The target is a quercetin dioxygenase-like cupin family protein from Nocardiopsis. Its site is a largely hydrophobic surface of β-strands, bordered by loops and some polar side chains.

Target sequence: MADFATTDARVEFDHGHTEAVHLGGQFLNRMTLEPGWRWSEHMGAEAGTDLCMRTHTCLGMEGTLAFRTADGEEQRVGPGQVAFIPPGHDAWVEGDEPAVIVEWSMDR

The starting design is a 65-residue minibinder that lays two helices across this surface.

Starting sequence: SSEEEELQILLNGAKAALALLRRIFARESADPESSADFVEEIREHIEVPETAIEYYEQELEALAN

Structure prediction before any mutation:
Amino acid sequence: MADFATTDARVEFDHGHTEAVHLGGQFLNRMTLEPGWRWSEHMGAEAGTDLCMRTHTCLGMEGTLAFRTADGEEQRVGPGQVAFIPPGHDAWVEGDEPAVIVEWSMDR
Amino acid sequence: SSEEEELQILLNGAKAALALLRRIFARESADPESSADFVEEIREHIEVPETAIEYYEQELEALAN
Repeated sequence: MADFATTDARVEFDHGHTEAVHLGGQFLNRMTLEPGWRWSEHMGAEAGTDLCMRTHTCLGMEGTLAFRTADGEEQRVGPGQVAFIPPGHDAWVEGDEPAVIVEWSMDR
Repeated sequence: SSEEEELQILLNGAKAALALLRRIFARESADPESSADFVEEIREHIEVPETAIEYYEQELEALAN
């Protein structure tokens, strides 16, 4: 029963939304981010920081999410690719298509 | 089916994530400048794809039957 069409929760925000499904004692989170989305522009004010201070391990599903880490390196995650994103990063959607990424998290 | 295809994509992703996290954990554990809190956070994150892989493999076997 791993089907995102049957989401347990959905949260809307400017330039995107998240969906969560509870599977096997874990949350599976899918973010859909629209072209023009940038973490520092759309998320930073509410988070109270200029950059994201969370650690992410994500799987790309559609489109391209780019990110820049504290050391100044830029990387991209596309369909079928995984990325580890350490604290102190910015991120943005590249191109004209939405970026869809998935993250696993503990049930908490 | 689309359910099987989605589960396979998630399984492949979880295996790749586990391999990546294990490499990062080994690197950060060996680095004396890495914070103990960050190393522990990575270790905890490893448990997540480990559990996911087990679940997805069971579901895929059930669907293939």

All structures here are predictions, and the outcomes drawn from them are computed, not measured. Each replacement is made in the binder and judged against the parent sequence, the best design so far.

## Trial 1: positions 6 and 54

Glu6→Phe in helix 1 and Glu54→Ala in helix 2 are together favored by the calculation. Glu6 only grazes target Ala2, whereas Phe6 rests against target Phe4, a plausible aromatic pairing. Binder Phe38 also gains contact with target Pro86. Position 54 has no consistent partner before or after, though Ala could help by supporting the helix. Both replacements enter the parent sequence.

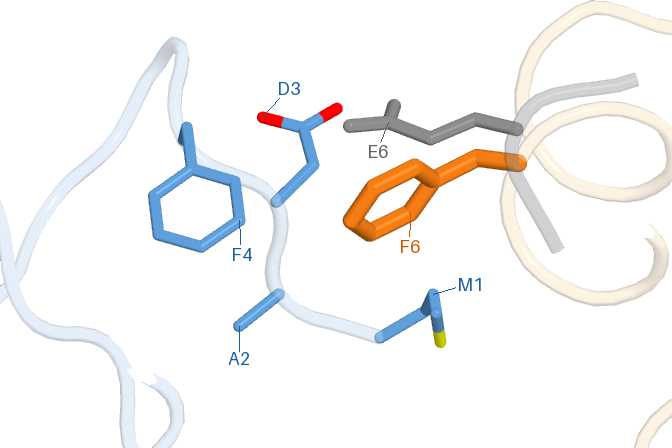
Glu6→Phe, with the old side chain gray, the new one orange, and target Met1, Ala2, Asp3 and Phe4 blue. Here and below, any dashes link polar atoms that lie close in one sampled model; a bond that most other predictions lack is treated as absent in the text.

## Trial 2: positions 7 and 45

Leu7→Met with His45→Pro is strongly disfavored. In the parent sequence, Leu7 on helix 1 meets target Met1, and His45 on helix 2 lies against target Thr55 and Met106. The variant cannot be placed reliably. Proline disrupting helix 2 is a likely cause, but Met7 may contribute.

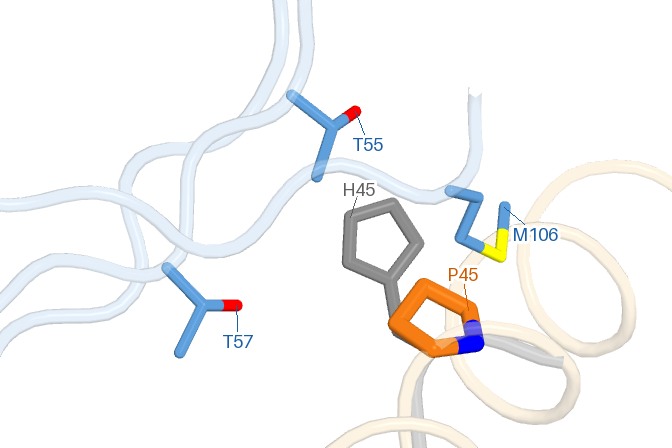
His45→Pro overlaid on the parent pose, near target Thr55, Thr57 and Met106.

## Trial 3: position 16

Ala16→Met is disfavored by a wide margin. The methyl group of Ala16, on helix 1, sits against target Val82, and with Met no dependable complex emerges. Both residues are nonpolar, so the problem is probably a lack of room.

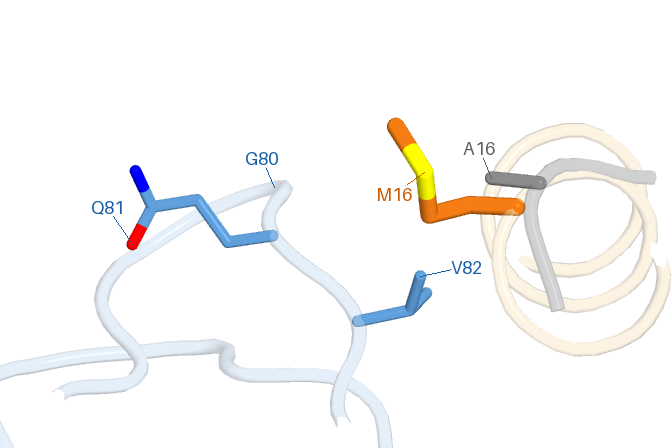
Ala16→Met superimposed on the parent pose, beside target Gly80, Gln81 and Val82.

## Trial 4: positions 13 and 16

Pairing Gly13→Ala with Ala16→Arg gives a variant that the calculation heavily disfavors. Gly13 lightly brushes target Leu59, Val82 and Trp104, one turn from where Ala16 meets that same valine. The variant's placement is uncertain. Arg, like Met, may be too long, and it brings charge to a nonpolar spot; the effect of Ala13 cannot be separated.

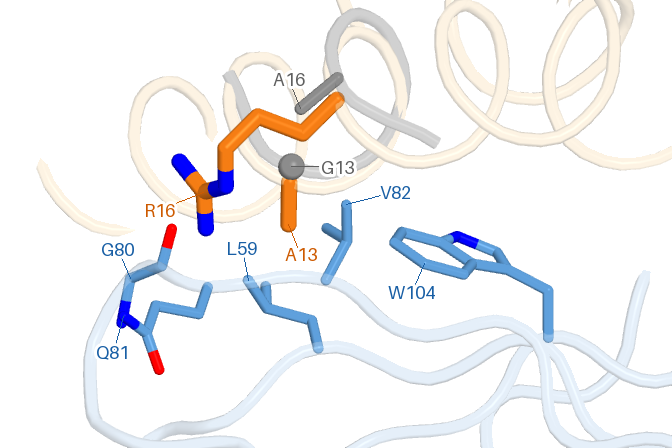
Gly13→Ala and Ala16→Arg on the parent pose, with target Leu59, Val82 and Trp104.

## Trial 5: positions 17 and 56

Ala17→Val and Tyr56→Glu are sharply disfavored as a pair. Ala17, on helix 1, skims target Thr57, Val82 and Trp104. Tyr56, on helix 2, contacts target Leu23 and hydrogen-bonds to target Trp104. No clear arrangement is predicted afterward, perhaps through crowding by Val, loss of the tyrosine's interactions, or both.

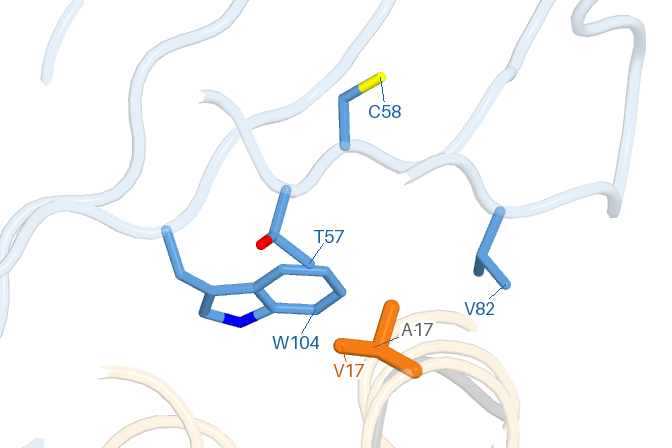
Ala17→Val overlaid on the parent pose, among target Thr57, Cys58, Val82 and Trp104.

## Trial 6: position 17

On its own, Ala17→His is strongly disfavored. A polar ring takes the place of the methyl facing target Thr57, Val82 and Trp104, and the binder loses its well-defined placement. The space there appears to suit only a small side chain.

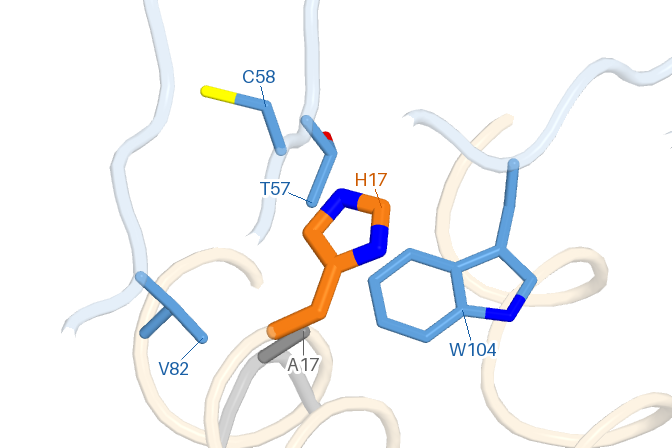
Ala17→His set onto the parent pose, with target Thr57, Cys58, Val82 and Trp104.

## Trial 7: position 14

Ala14→Ile, in helix 1, is neither favored nor disfavored. Ala14 rests on target Trp104, whereas Ile makes only glancing contact with target Leu28 and Leu59. The binder shifts: Leu10 trades target Leu28 for Val102, and Ala17 settles onto target Val82 and Trp104, but Phe6 and Ile9 lose target Phe4 and Met61, respectively. Gains and losses seem to cancel, and the parent sequence stands.

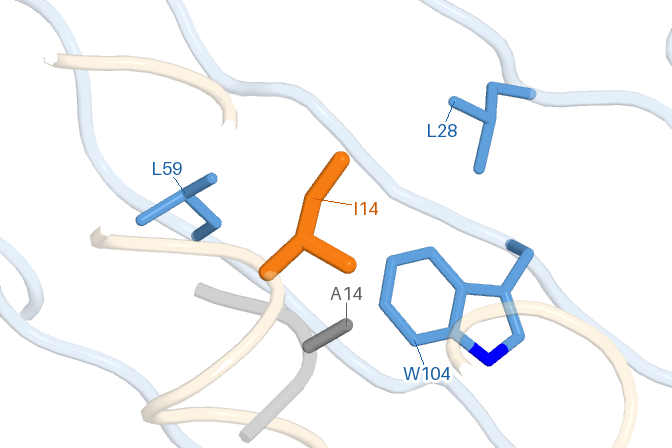
Ala14→Ile beside target Leu28, Leu59 and Trp104.

## Trial 8: positions 6 and 20

Phe6→Met combined with Leu20→Gly is heavily disfavored. Before the change, Phe6 meets target Phe4, and Leu20, farther along helix 1, covers target Val82, Ala83 and Phe84. Afterward the complex is poorly defined. Glycine removes that hydrophobic cover and tends to loosen helices, making it a plausible cause, though it is not tested alone.

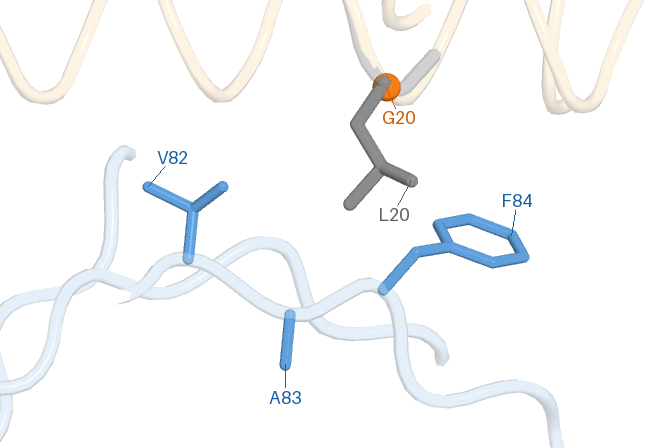
Leu20→Gly on the parent pose, opposite target Val82, Ala83 and Phe84.

## Trial 9: position 47

Glu47→Arg leaves the calculation essentially indifferent. Either side chain on helix 2 only just reaches target Gln26, so charge at this peripheral position seems to matter little. The parent sequence keeps Glu47.

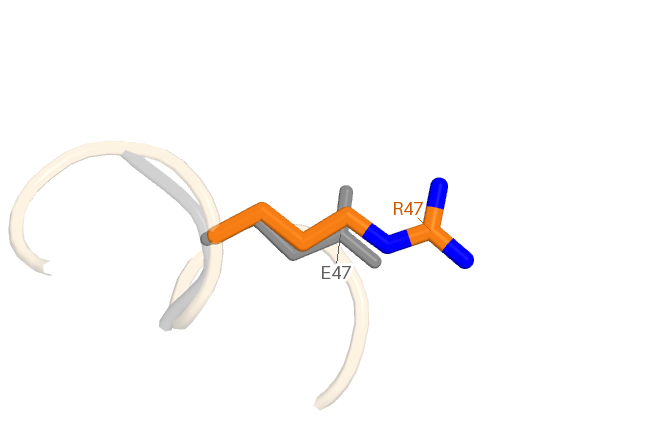
Glu47→Arg, with no target residue near enough to be drawn.

## Trial 10: positions 6 and 51

With Phe6→Glu and Thr51→Arg, the design is disfavored. Position 6 exchanges its contact with target Phe4 for one with target Met1, while position 51 on helix 2 stays against target Gln26. A charge may suit the nonpolar surroundings of position 6 poorly, but the bulkier Arg51 could also be responsible.

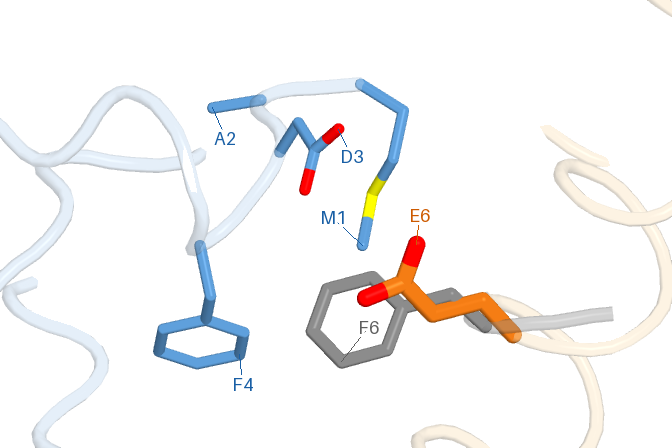
Phe6→Glu near target Met1, Ala2, Asp3 and Phe4.

## Trial 11: position 20

Leu20→Phe is disfavored by a large margin. Leu fits against target Val82, Ala83 and Phe84, while Phe yields no trustworthy arrangement. Hydrophobicity alone is apparently insufficient, and the broad, rigid ring may not fit.

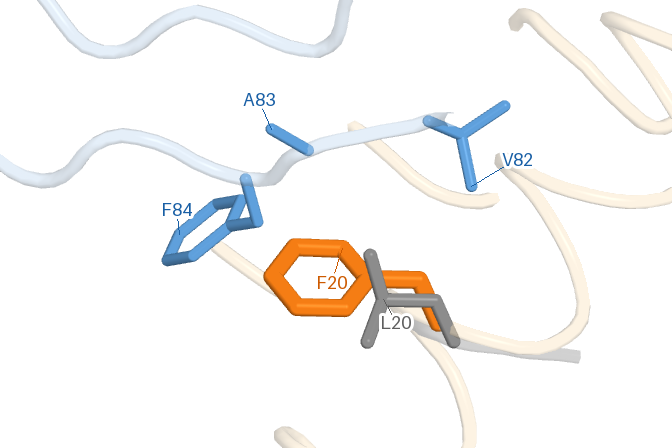
Leu20→Phe superimposed on the parent pose, by target Val82, Ala83 and Phe84.

## Trial 12: position 14

Ala14→Leu is favored by the calculation and joins the parent sequence. Leu keeps the contact with target Trp104 and adds target Leu59. As the binder shifts, Leu10 moves from target Leu28 to Val102, and Ala17 closes onto target Val82 and Trp104. Binder Phe38 loses target Pro86, and binder Val48 loses a backbone hydrogen bond to target Gln26. Leu branches farther from the backbone than Ile, which may let it fill this hydrophobic space more snugly.

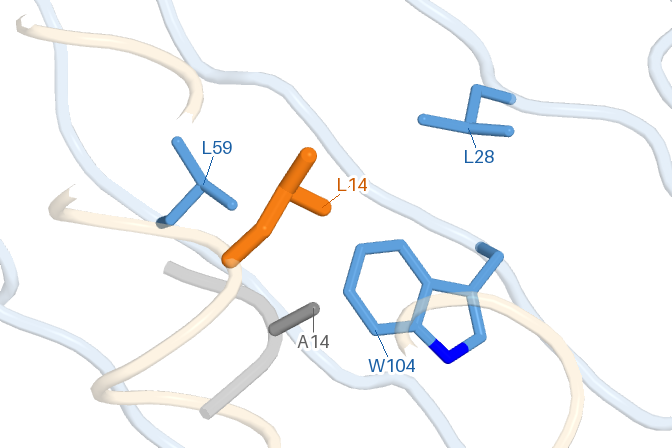
Ala14→Leu beside target Leu28, Leu59 and Trp104.

## Trial 13: positions 41 and 48

Glu41→Val and Val48→Thr, both in helix 2, are strongly disfavored together. Glu41 hydrogen-bonds to target Thr55 and lies along target Met106 and Arg108, while Val48 nestles among target Gln26, Leu28 and Trp104. The variant has no reliable placement. Val41 cannot make the side-chain hydrogen bond, and Thr48 brings a hydroxyl to a mostly nonpolar patch; either could be costly.

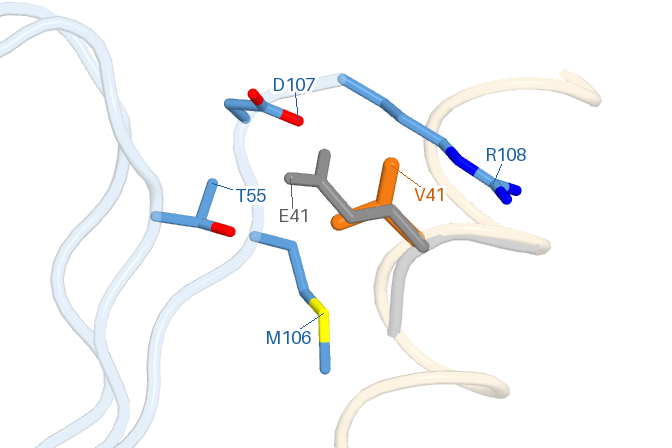
Glu41→Val overlaid on the parent pose, near target Thr55, Met106 and Arg108.

## Trial 14: positions 6 and 44

Phe6→Ala plus Glu44→Ile is disfavored by the calculation. Phe6 touches target Phe4 and Met61, but Ala finds no lasting partner. On helix 2, Ile44 retains target Met106 while giving up the salt bridge to target Arg108. Binder Ile9 also loses target Met61, and binder Tyr55 loses its hydrogen bond to the backbone of target Ala2. The cost may lie in the missing charge pair, the reduced packing, or both.

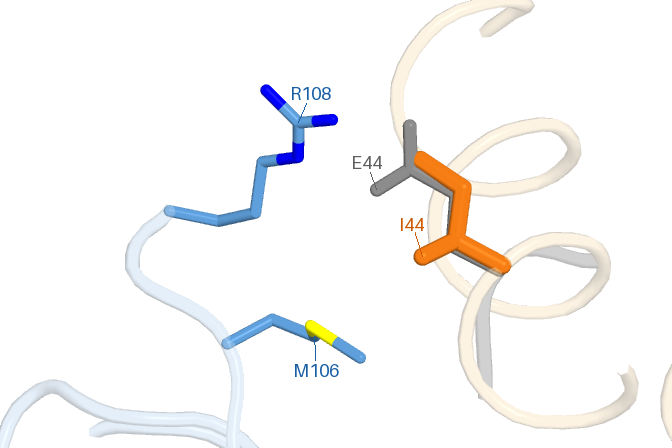
Glu44→Ile with target Met106 and Arg108.

## Trial 15: positions 17 and 21

Made together, Ala17→Ser and Leu21→Phe are sharply disfavored. On successive turns of helix 1, Ala17 contacts target Val82 and Trp104, and Leu21 contacts target Thr57 and Phe84. The prediction no longer settles on a complex. Burying a hydroxyl or accommodating a larger ring could each upset this close fit.

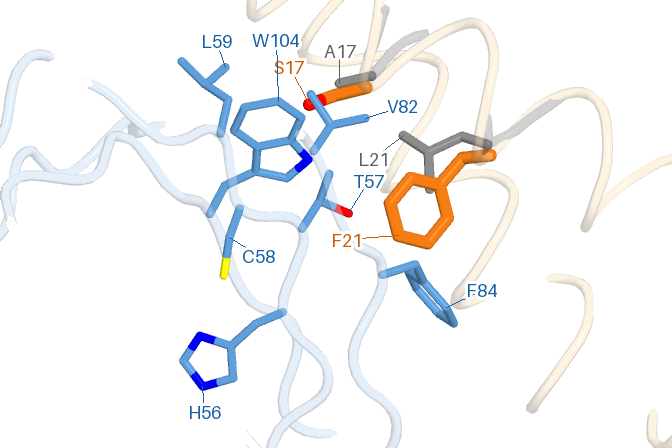
Ala17→Ser and Leu21→Phe on the parent pose, with target Thr57, Val82, Phe84 and Trp104.

## Trial 16: positions 45 and 51

His45→Gln with Thr51→Tyr is heavily disfavored. His45 now hydrogen-bonds to target Thr55, Thr57 and Trp104, with target His56, Phe84, Ser105 and Met106 around it, and Thr51 leans on target Leu23. The variant's position on the target is unresolved. Gln may fail to reproduce the ring's shape and bonding geometry, although the bulk of Tyr51 is another possible cause.

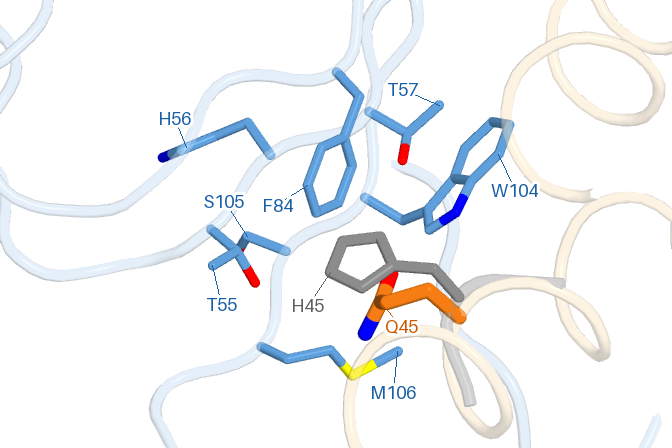
His45→Gln set onto the parent pose, among target Thr55, Thr57, Phe84, Trp104 and Met106.

## Trial 17: positions 6 and 34

Phe6→Gln and Ser34→Thr are favored, and both are carried forward. Where Phe6 lies against target Phe4 and Met61, Gln merely brushes the methionine. Position 34, in the binder's loop, makes no persistent contact as either residue. Binder Asp37 gains a salt bridge to target Arg108, but Glu41 loses its packing against target Thr55, and His45 loses a hydrogen bond to target Trp104 and contact with target Ser105. The salt bridge may help, though the contacts do not clearly explain the result.

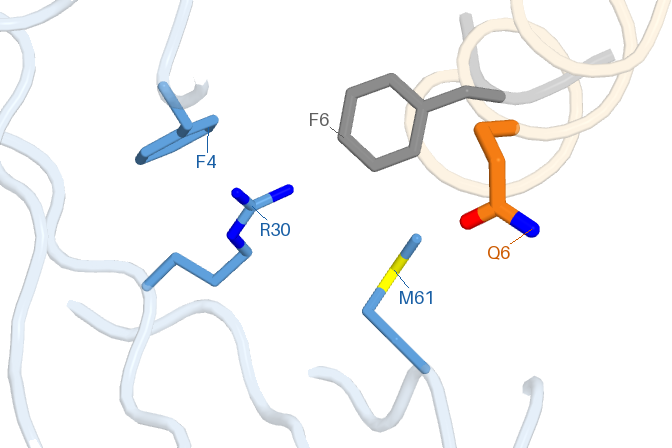
Phe6→Gln near target Phe4, Arg30 and Met61.

## The resulting design

The best design comes from trial 17 and differs from the start by Glu6→Gln, Ala14→Leu, Ser34→Thr and Glu54→Ala. The calculation strongly favors it over the starting design and predicts its interface with confidence.

Final sequence: SSEEEQLQILLNGLKAALALLRRIFARESADPETSADFVEEIREHIEVPETAIAYYEQELEALAN

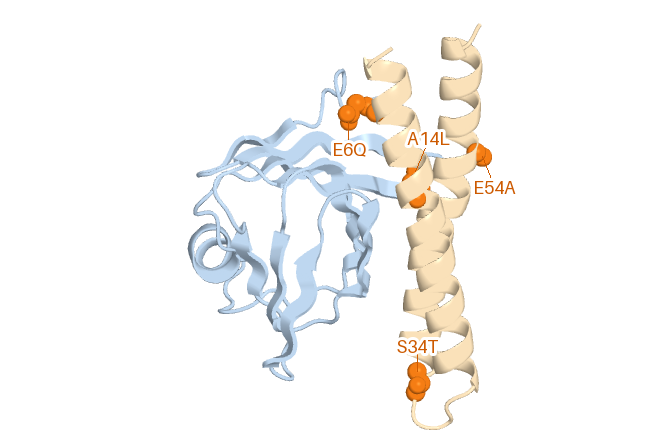
The final complex, with the target pale blue, the binder pale orange and side chains that differ from the start as orange spheres.

## What the predictions favor

On binder helix 1, the predictions favor nonpolar side chains of closely matched size. Ile9 and Leu10 cover target Met61 and Val102. Leu14 spans target Leu59 and Trp104 and is preferred to Ala, whereas Ile brings no gain. Small alanines at 16 and 17 sit against target Val82, and Leu20, Leu21 and Ile24 continue the stripe toward target Phe84. Extra bulk is best avoided at 16, 17 and 20, where Met, His and Phe, respectively, are each strongly disfavored alone.

On helix 2, the favored design mixes polar and nonpolar chemistry. Asp37 and Glu44 pair with target Arg108, Glu41 hydrogen-bonds to target Thr55, and His45 hydrogen-bonds to target Thr57 and Trp104. Val48 and Pro49 cover that tryptophan, while Thr51, Tyr55 and Tyr56 gather around target Leu23. Keeping Glu41, Glu44, His45, Val48, Thr51 and Tyr56 is the cautious choice, though the evidence against replacing them comes only from paired replacements. The edges appear more tolerant: binder position 47 accepts either charge, and position 6 need not be aromatic.